# Side-chain swaps in a nanobody against a MerR-type HTH protein

The target was an HTH MerR-type domain-containing protein from Actinomycetes, possibly just one domain of it.

Target sequence: MTTLRSSLPMTDPAHDNRPAPHQPVYAISVAAELSGAPVQSIRLWERRGLLNPRRSPGGTRRYSADDLDRIARITNLVAAGVNIAGIGRILDLEDENTVLRGARQQIVGQHKSSRP

Starting nanobody, numbered sequentially along the chain: EVQVVESGGGLVQPGGSLRLSCAASGFGSGSTILLIGWYRQAPGNQHERVAIIANNGRTSYPDSVKGRFTISRDNAKNTGYLQMNSLKSEDTAVYYCATAIQYSNGDQTTYWGQGTQVTVSS

Computed backbone of the complex, before any changes:
Amino acid sequence: MTTLRSSLPMTDPAHDNRPAPHQPVYAISVAAELSGAPVQSIRLWERRGLLNPRRSPGGTRRYSADDLDRIARITNLVAAGVNIAGIGRILDLEDENTVLRGARQQIVGQHKSSRP
Amino acid sequence: EVQVVESGGGLVQPGGSLRLSCAASGFGSGSTILLIGWYRQAPGNQHERVAIIANNGRTSYPDSVKGRFTISRDNAKNTGYLQMNSLKSEDTAVYYCATAIQYSNGDQTTYWGQGTQVTVSS
Repeated sequence: MTTLRSSLPMTDPAHDNRPAPHQPVYAISVAAELSGAPVQSIRLWERRGLLNPRRSPGGTRRYSADDLDRIARITNLVAAGVNIAGIGRILDLEDENTVLRGARQQIVGQHKSSRP
Repeated sequence: EVQVVESGGGLVQPGGSLRLSCAASGFGSGSTILLIGWYRQAPGNQHERVAIIANNGRTSYPDSVKGRFTISRDNAKNTGYLQMNSLKSEDTAVYYCATAIQYSNGDQTTYWGQGTQVTVSS
């Protein structure tokens, strides 16, 4: 079976941020169990705009590895006593900070040596 | 049936290292291990996710272990590994392996091991 990938099938998977046809996705029950969050909490967080999982053709929610990481971030903030509104703001700031640090790292180049 | 078995726990001094193994078996030839994860629980605490690795090689770690713990998998052996370096007393816990398995019909199920004790103490 030949996939209709781009005309250049040589892709660098280390830096590929495109959706891949084989990217693993998880059902809500698996996501809940692996994240330690109750299904009802995950649904609440989706309703409040903290999560936006993709849907299968049948309308069933499918969670990516990025969604699992985000659920873990939300869970940690809840455990720290942050309310839902604060969680949304913190997640937005963290995401923005990651982008800004990435842009800065690109400009400043190679002189930083601590890279865990 | 399906078995998930952890090994490699023990007593170690602060600053030391341990390597945990997680072997999965019994899930049939048409099934895929989508994810192997390591979780830990200290007395009085909730389970904490410490590492996951997906079948596409993507890994994730919380800040508490990032840079010190490394998860890997050997698909030929259906085995995951957690290399734990620079261990601290805070890392003392029972460590559990979890696997998410997708069967050929598309159904997904999570299996957990029995846990292995890691104690970091001087």

Every structure and binding verdict here was computed, not measured.

## The CDR loops

Round 1 tested L34Y in CDR1, and the predicted verdict was strongly detrimental. The binder's Leu34 had rested against target Tyr26, whereas the tyrosine variant could not be placed with confidence. Two aromatic rings can pair well, but this spot may have lacked room for a second one.

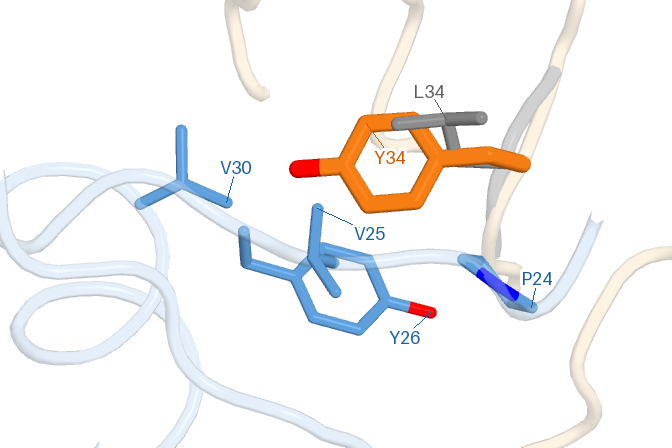
L34Y overlaid on the parent's pose near target Pro24, Val25, Tyr26 and Val30, with the old side chain gray, the new one orange and target residues blue. Here and below, any dashes link polar atoms that lie close in one sampled model; the description keeps to bonds found in a majority of the models.

When S60I and Q108E went into the parent (the best design so far) in round 2, predicted binding declined sharply. Binder Ser60 in CDR2 had hydrogen-bonded to target Asp69, while Gln108 in CDR3 had bonded to the backbone of target Val25 and Ala27 and leaned on Tyr26. No reliable pose remained. Both swaps removed a side-chain hydrogen-bond donor, so either could have been responsible.

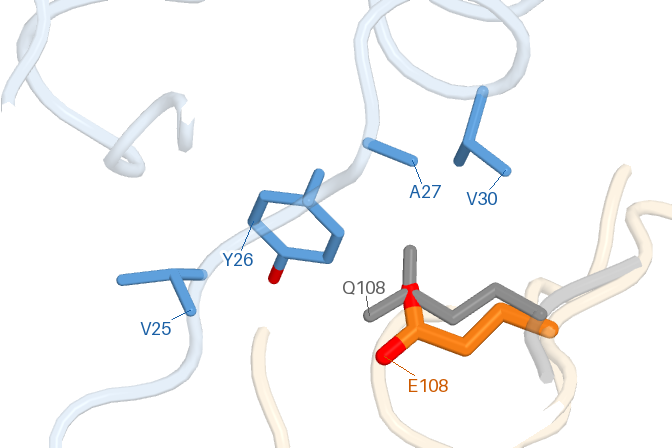
Q108E overlaid on the parent's pose, with target Val25, Tyr26, Ala27 and Val30.

Round 3's pair, I52L and A100G, was flagged as probably far looser than the parent in the model. Ile52 in CDR2 had only grazed target Asp69, and Ala100 in CDR3 had grazed target Val30 and Leu34. Such faint contacts did not explain why the pose became uncertain, though glycine may have made CDR3 too flexible.

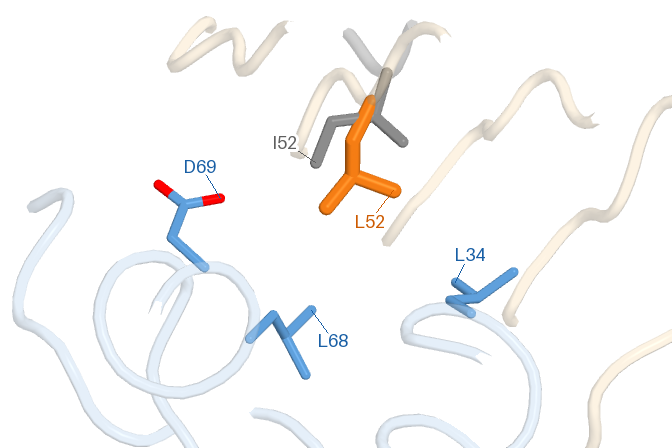
I52L beside target Leu34, Leu68 and Asp69.

Round 4 combined Q108L with T110K, and the computed verdict was heavily detrimental. Leucine's side chain could not reproduce binder Gln108's hydrogen bonds to the target backbone. Thr110, also in CDR3, had lain against target Glu33, so a lysine there might have formed a salt bridge, but the pair yielded no trustworthy complex.

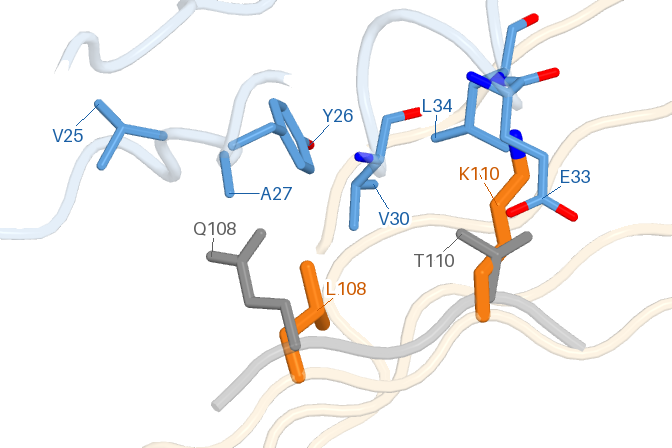
Q108L and T110K overlaid on the parent's pose, with target Val25 to Ala27, Val30, Glu33 and Leu34.

With L34K in round 5, modelled binding fell steeply, and the binder's placement became unreliable. A flexible, charged chain had replaced the leucine next to target Tyr26. Taken with the tyrosine result, this suggested a preference for a moderately sized, nonpolar side chain there.

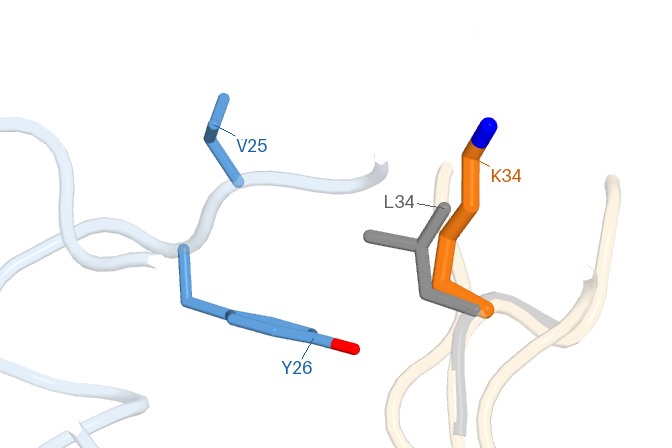
L34K overlaid on the parent's pose near target Val25 and Tyr26.

A54V, in round 6, was predicted to be looser than the parent. Ala54 in CDR2 had sat just within reach of target Pro24 and Tyr26, and the valine variant found no convincing pose. Its branched side chain may have crowded the target or the binder's own loop.

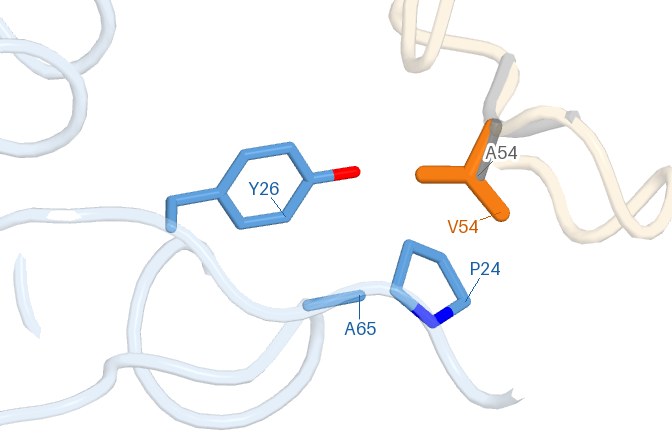
A54V overlaid on the parent's pose, with target Pro24, Tyr26 and Ala65.

## CDR3 and the target helix around Val30

Round 7 paired A98W with A100D, and the prediction was strongly unfavorable. Both CDR3 alanines had brushed target Leu34, with Ala100 also near target Val30, and the variant had no dependable placement. Tryptophan's bulk or a charge buried beside those nonpolar residues could each have been to blame.

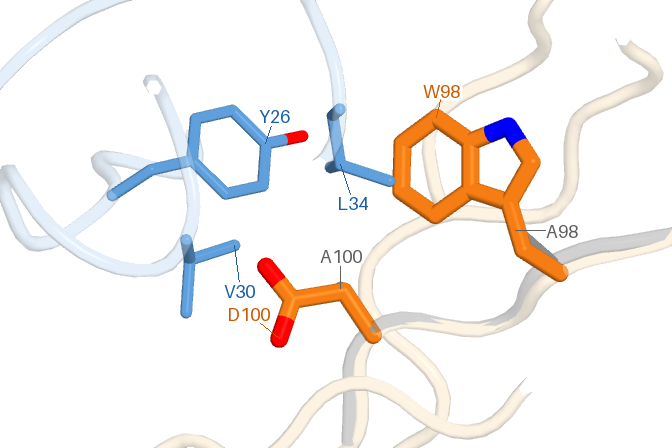
A98W and A100D overlaid on the parent's pose, with target Tyr26, Val30 and Leu34.

When T110V was introduced in round 8, predicted binding improved greatly. Binder Thr110 had packed only against target Glu33, but in a shifted pose Val110 reached target Val30 and Leu34 as well. Valine has nearly threonine's shape, with a methyl in place of the hydroxyl, which likely suited this greasy face of the helix. The variant became the parent.

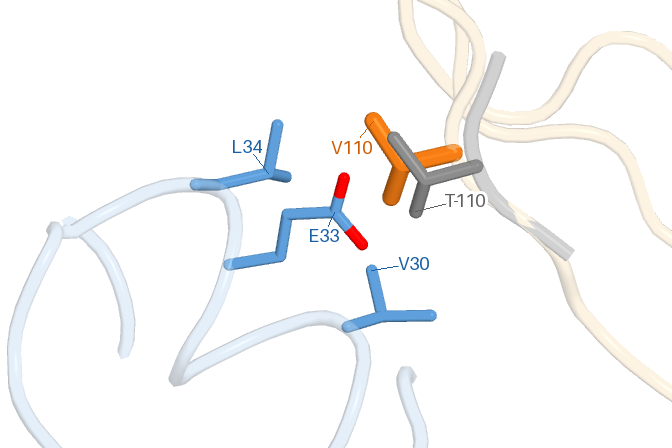
T110V beside target Val30, Glu33 and Leu34.

## CDR2 and the target's aspartates

Round 9 flagged R58N as probably looser than the parent in the model. Arg58 in CDR2 had lain against target Ala65 and Asp66 and formed salt bridges with Asp66 and Asp69. The shorter, neutral asparagine held no consistent contact. The pose moved and binder Gln108 picked up target Val30, apparently too little to replace the charge pairing.

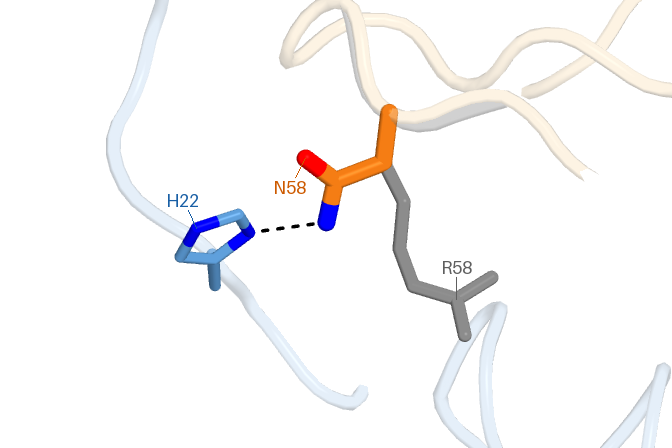
R58N near target His22, with the parent overlaid on the new pose.

Round 10 tested S60R, and the computed verdict was detrimental. In place of serine's hydrogen bond to target Asp69, Arg60 lay against target Ala65 and Asp66 and bridged to both aspartates. However, the pose shifted, and binder Arg58 lost its bridge to Asp66. Also gone were binder Arg49's packing against Asp69 and a backbone hydrogen bond between binder Leu34 and target Tyr26. The new arginine seemed to compete for partners already in use.

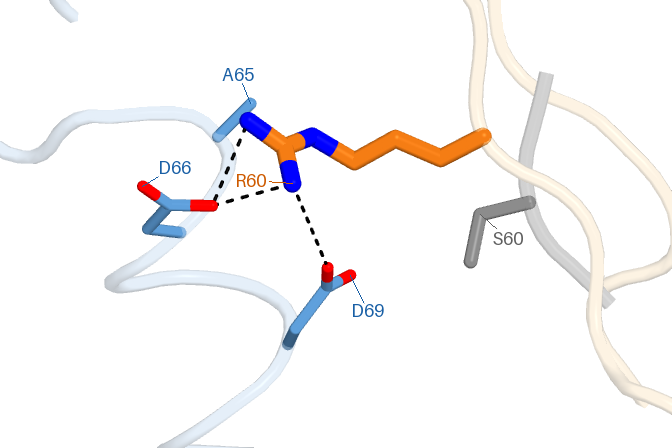
S60R beside target Ala65, Asp66 and Asp69.

Once I52T entered the parent in round 11, expected binding improved. Binder Ile52 had skimmed target Asp69, and Thr52 made no lasting contact. As the pose adjusted, binder Gln108 gained packing against target Val30, while binder Leu35 and Arg49 lost theirs against target Leu34 and Asp69, respectively. These contacts did not clearly explain the gain, though a smaller, polar residue may have sat more comfortably near the aspartate. The swap was carried forward alongside T110V.

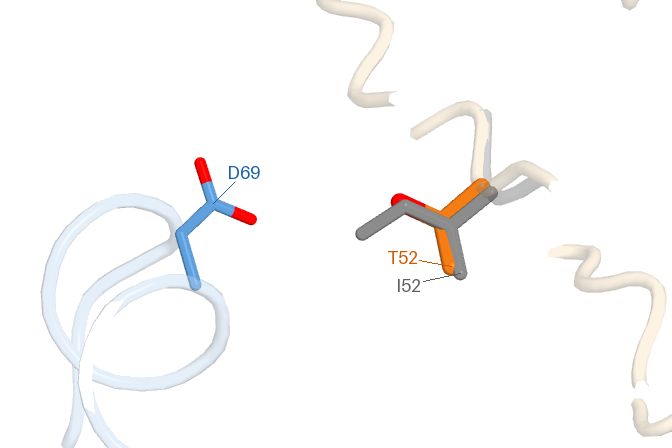
I52T near target Asp69.

Round 12 put S60R into this new parent, and it was flagged as looser in the prediction. Arg60 traded serine's bond to target Asp69 for packing against target Ala65 and Asp66 and a salt bridge to Asp66. Binder Gln108 gained packing with target Ala27 as the pose moved, but binder Arg58 lost its Ala65 contact and Asp66 bridge, again suggesting competition.

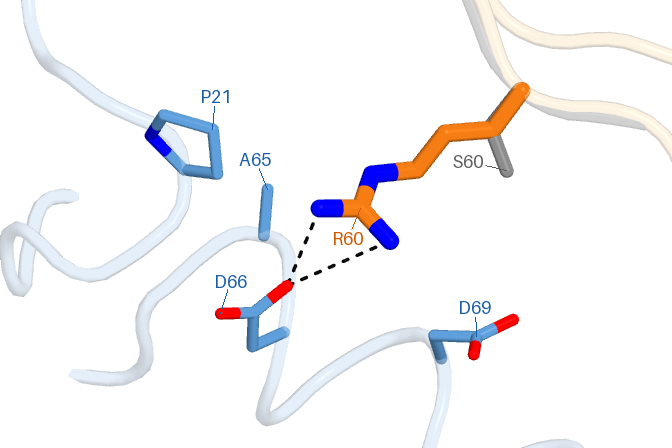
S60R with target Pro21, Ala65, Asp66 and Asp69, the parent overlaid on the new pose.

## CDR3 and the edge of CDR2

Round 13 tried V110L, and the modelled effect was detrimental. Binder Val110 had touched target Val30, Glu33 and Leu34, whereas leucine kept only Glu33, in a different pose. Hydrophobicity alone was apparently insufficient, and valine's compact shape probably mattered too.

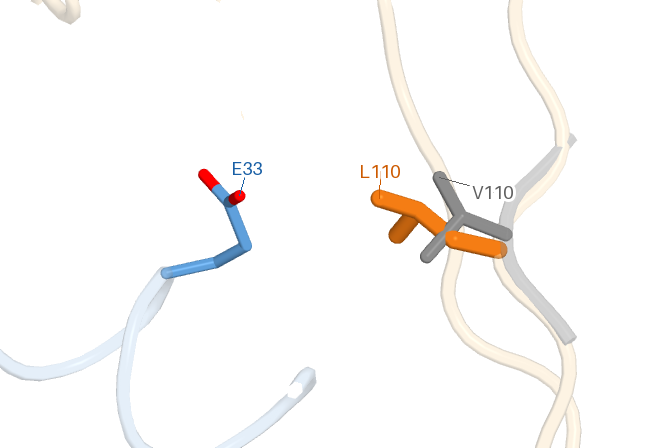
V110L beside target Glu33, with the parent overlaid on the new pose.

When N55D and S60R were introduced together in round 14, predicted binding held steady, and the parent was retained. Asn55 in CDR2 had grazed target His22 and Pro24, and Asp55 grazed only Pro24. Binder Arg60 bridged both target aspartates, once more costing binder Arg58 its Ala65 contact and Asp66 bridge. The contacts left it unclear why the pair fared better than S60R alone.

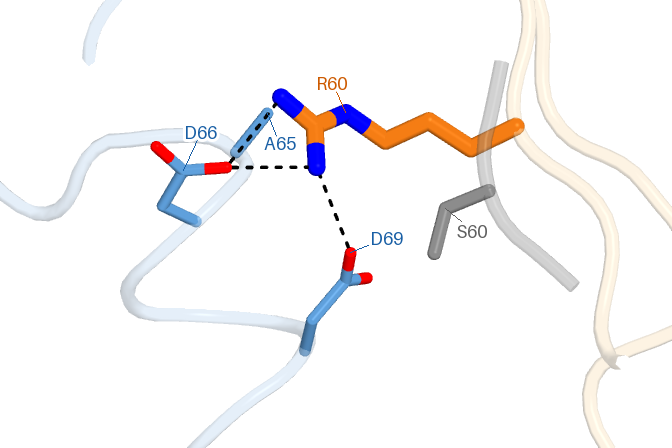
S60R with target Ala65, Asp66 and Asp69.

Q108Y with V110H, in round 15, was flagged as probably much looser in the model, which gave no credible pose. Tyrosine removed the amide that had bonded to the backbone of target Val25 and Ala27, and histidine put a polar ring where valine had fitted against the helix. Their separate costs could not be told apart.

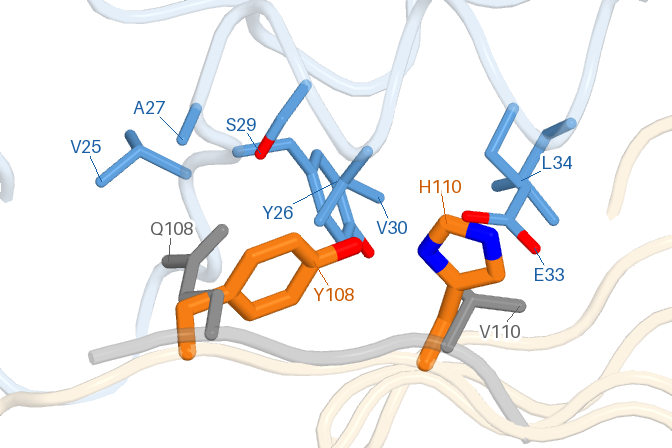
Q108Y and V110H overlaid on the parent's pose, with target Val25 to Ala27, Val30, Glu33 and Leu34.

Round 16 tested N55D alone, and the computed verdict was inconsequential. Like asparagine, aspartate only skimmed target His22 and Pro24, so the position was probably too peripheral for the charge to matter much by itself. The parent stayed.

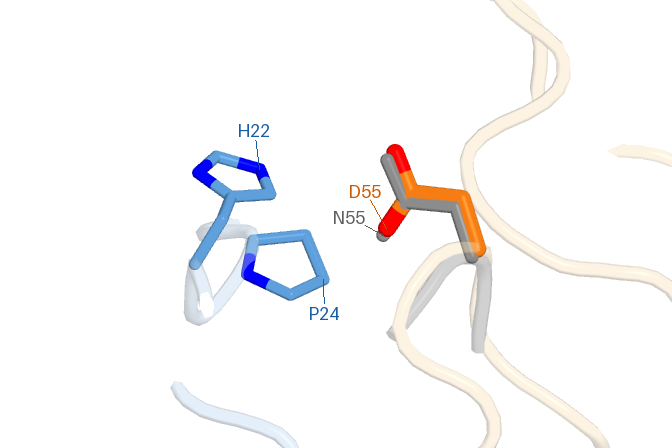
N55D near target His22 and Pro24.

When N55S and A100V were added in round 17, predicted binding improved, and both were kept. Binder Ser55 lightly touched target Pro24 and no longer reached His22. Binder Ala100 had only brushed target Val30, but Val100 nestled against target Tyr26, Val30 and Leu34, while binder Gln108 gave up its Val30 contact. Filling that nonpolar patch was a plausible explanation, although neither swap was tested alone.

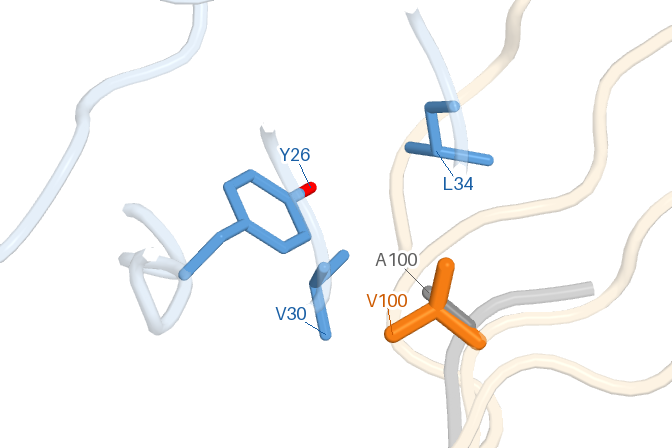
A100V beside target Tyr26, Val30 and Leu34.

## The interface as a whole

The best design carried I52T, N55S, A100V and T110V. It had a confidently modelled interface and was predicted to bind far better than the start.

Final sequence: EVQVVESGGGLVQPGGSLRLSCAASGFGSGSTILLIGWYRQAPGNQHERVATIASNGRTSYPDSVKGRFTISRDNAKNTGYLQMNSLKSEDTAVYYCATVIQYSNGDQTVYWGQGTQVTVSS

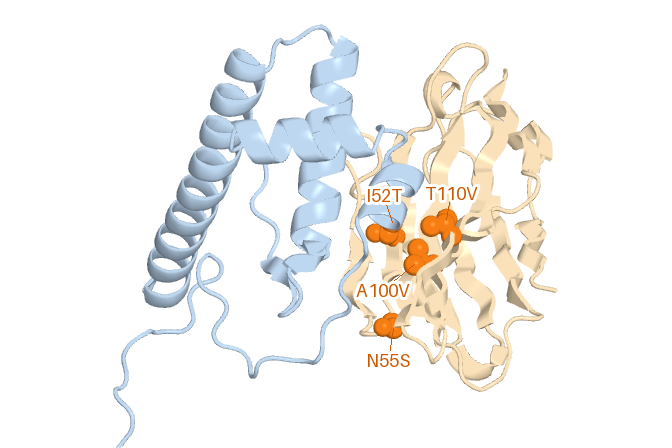
The final complex, with the target pale blue, the binder pale orange and side chains that differ from the start as orange spheres.

Against the target's Tyr26, Val30 and Leu34, the predictions favored aliphatic side chains of the right size: valine at binder position 110, valine at 100 (gained together with Ser55), and leucines at 34 and 35 beside Tyr26. The framework helped cover the helix, with binder Tyr39, His47 and Trp112 contacting target Leu34, and Trp112 also hydrogen-bonding to target Glu33.

Around that patch, the favored designs kept specific polar partners. Binder Gln108 bonded to the backbone of target Val25 and Ala27, and in the final model binder Asn56 bonded to that of target His22. Binder Arg58 paired with target Asp66, while binder Arg49 and Ser60 engaged target Asp69. Threonine was preferred to isoleucine at binder position 52, and position 55 tolerated change.

The predictions argued against a ring or a positive charge at binder position 34, extra bulk at 54 or 110, giving up Arg58, and adding a competing arginine at 60. Replacing Gln108, enlarging Ala98, or putting glycine or aspartate at 100 also looked risky, though that evidence came only from paired swaps.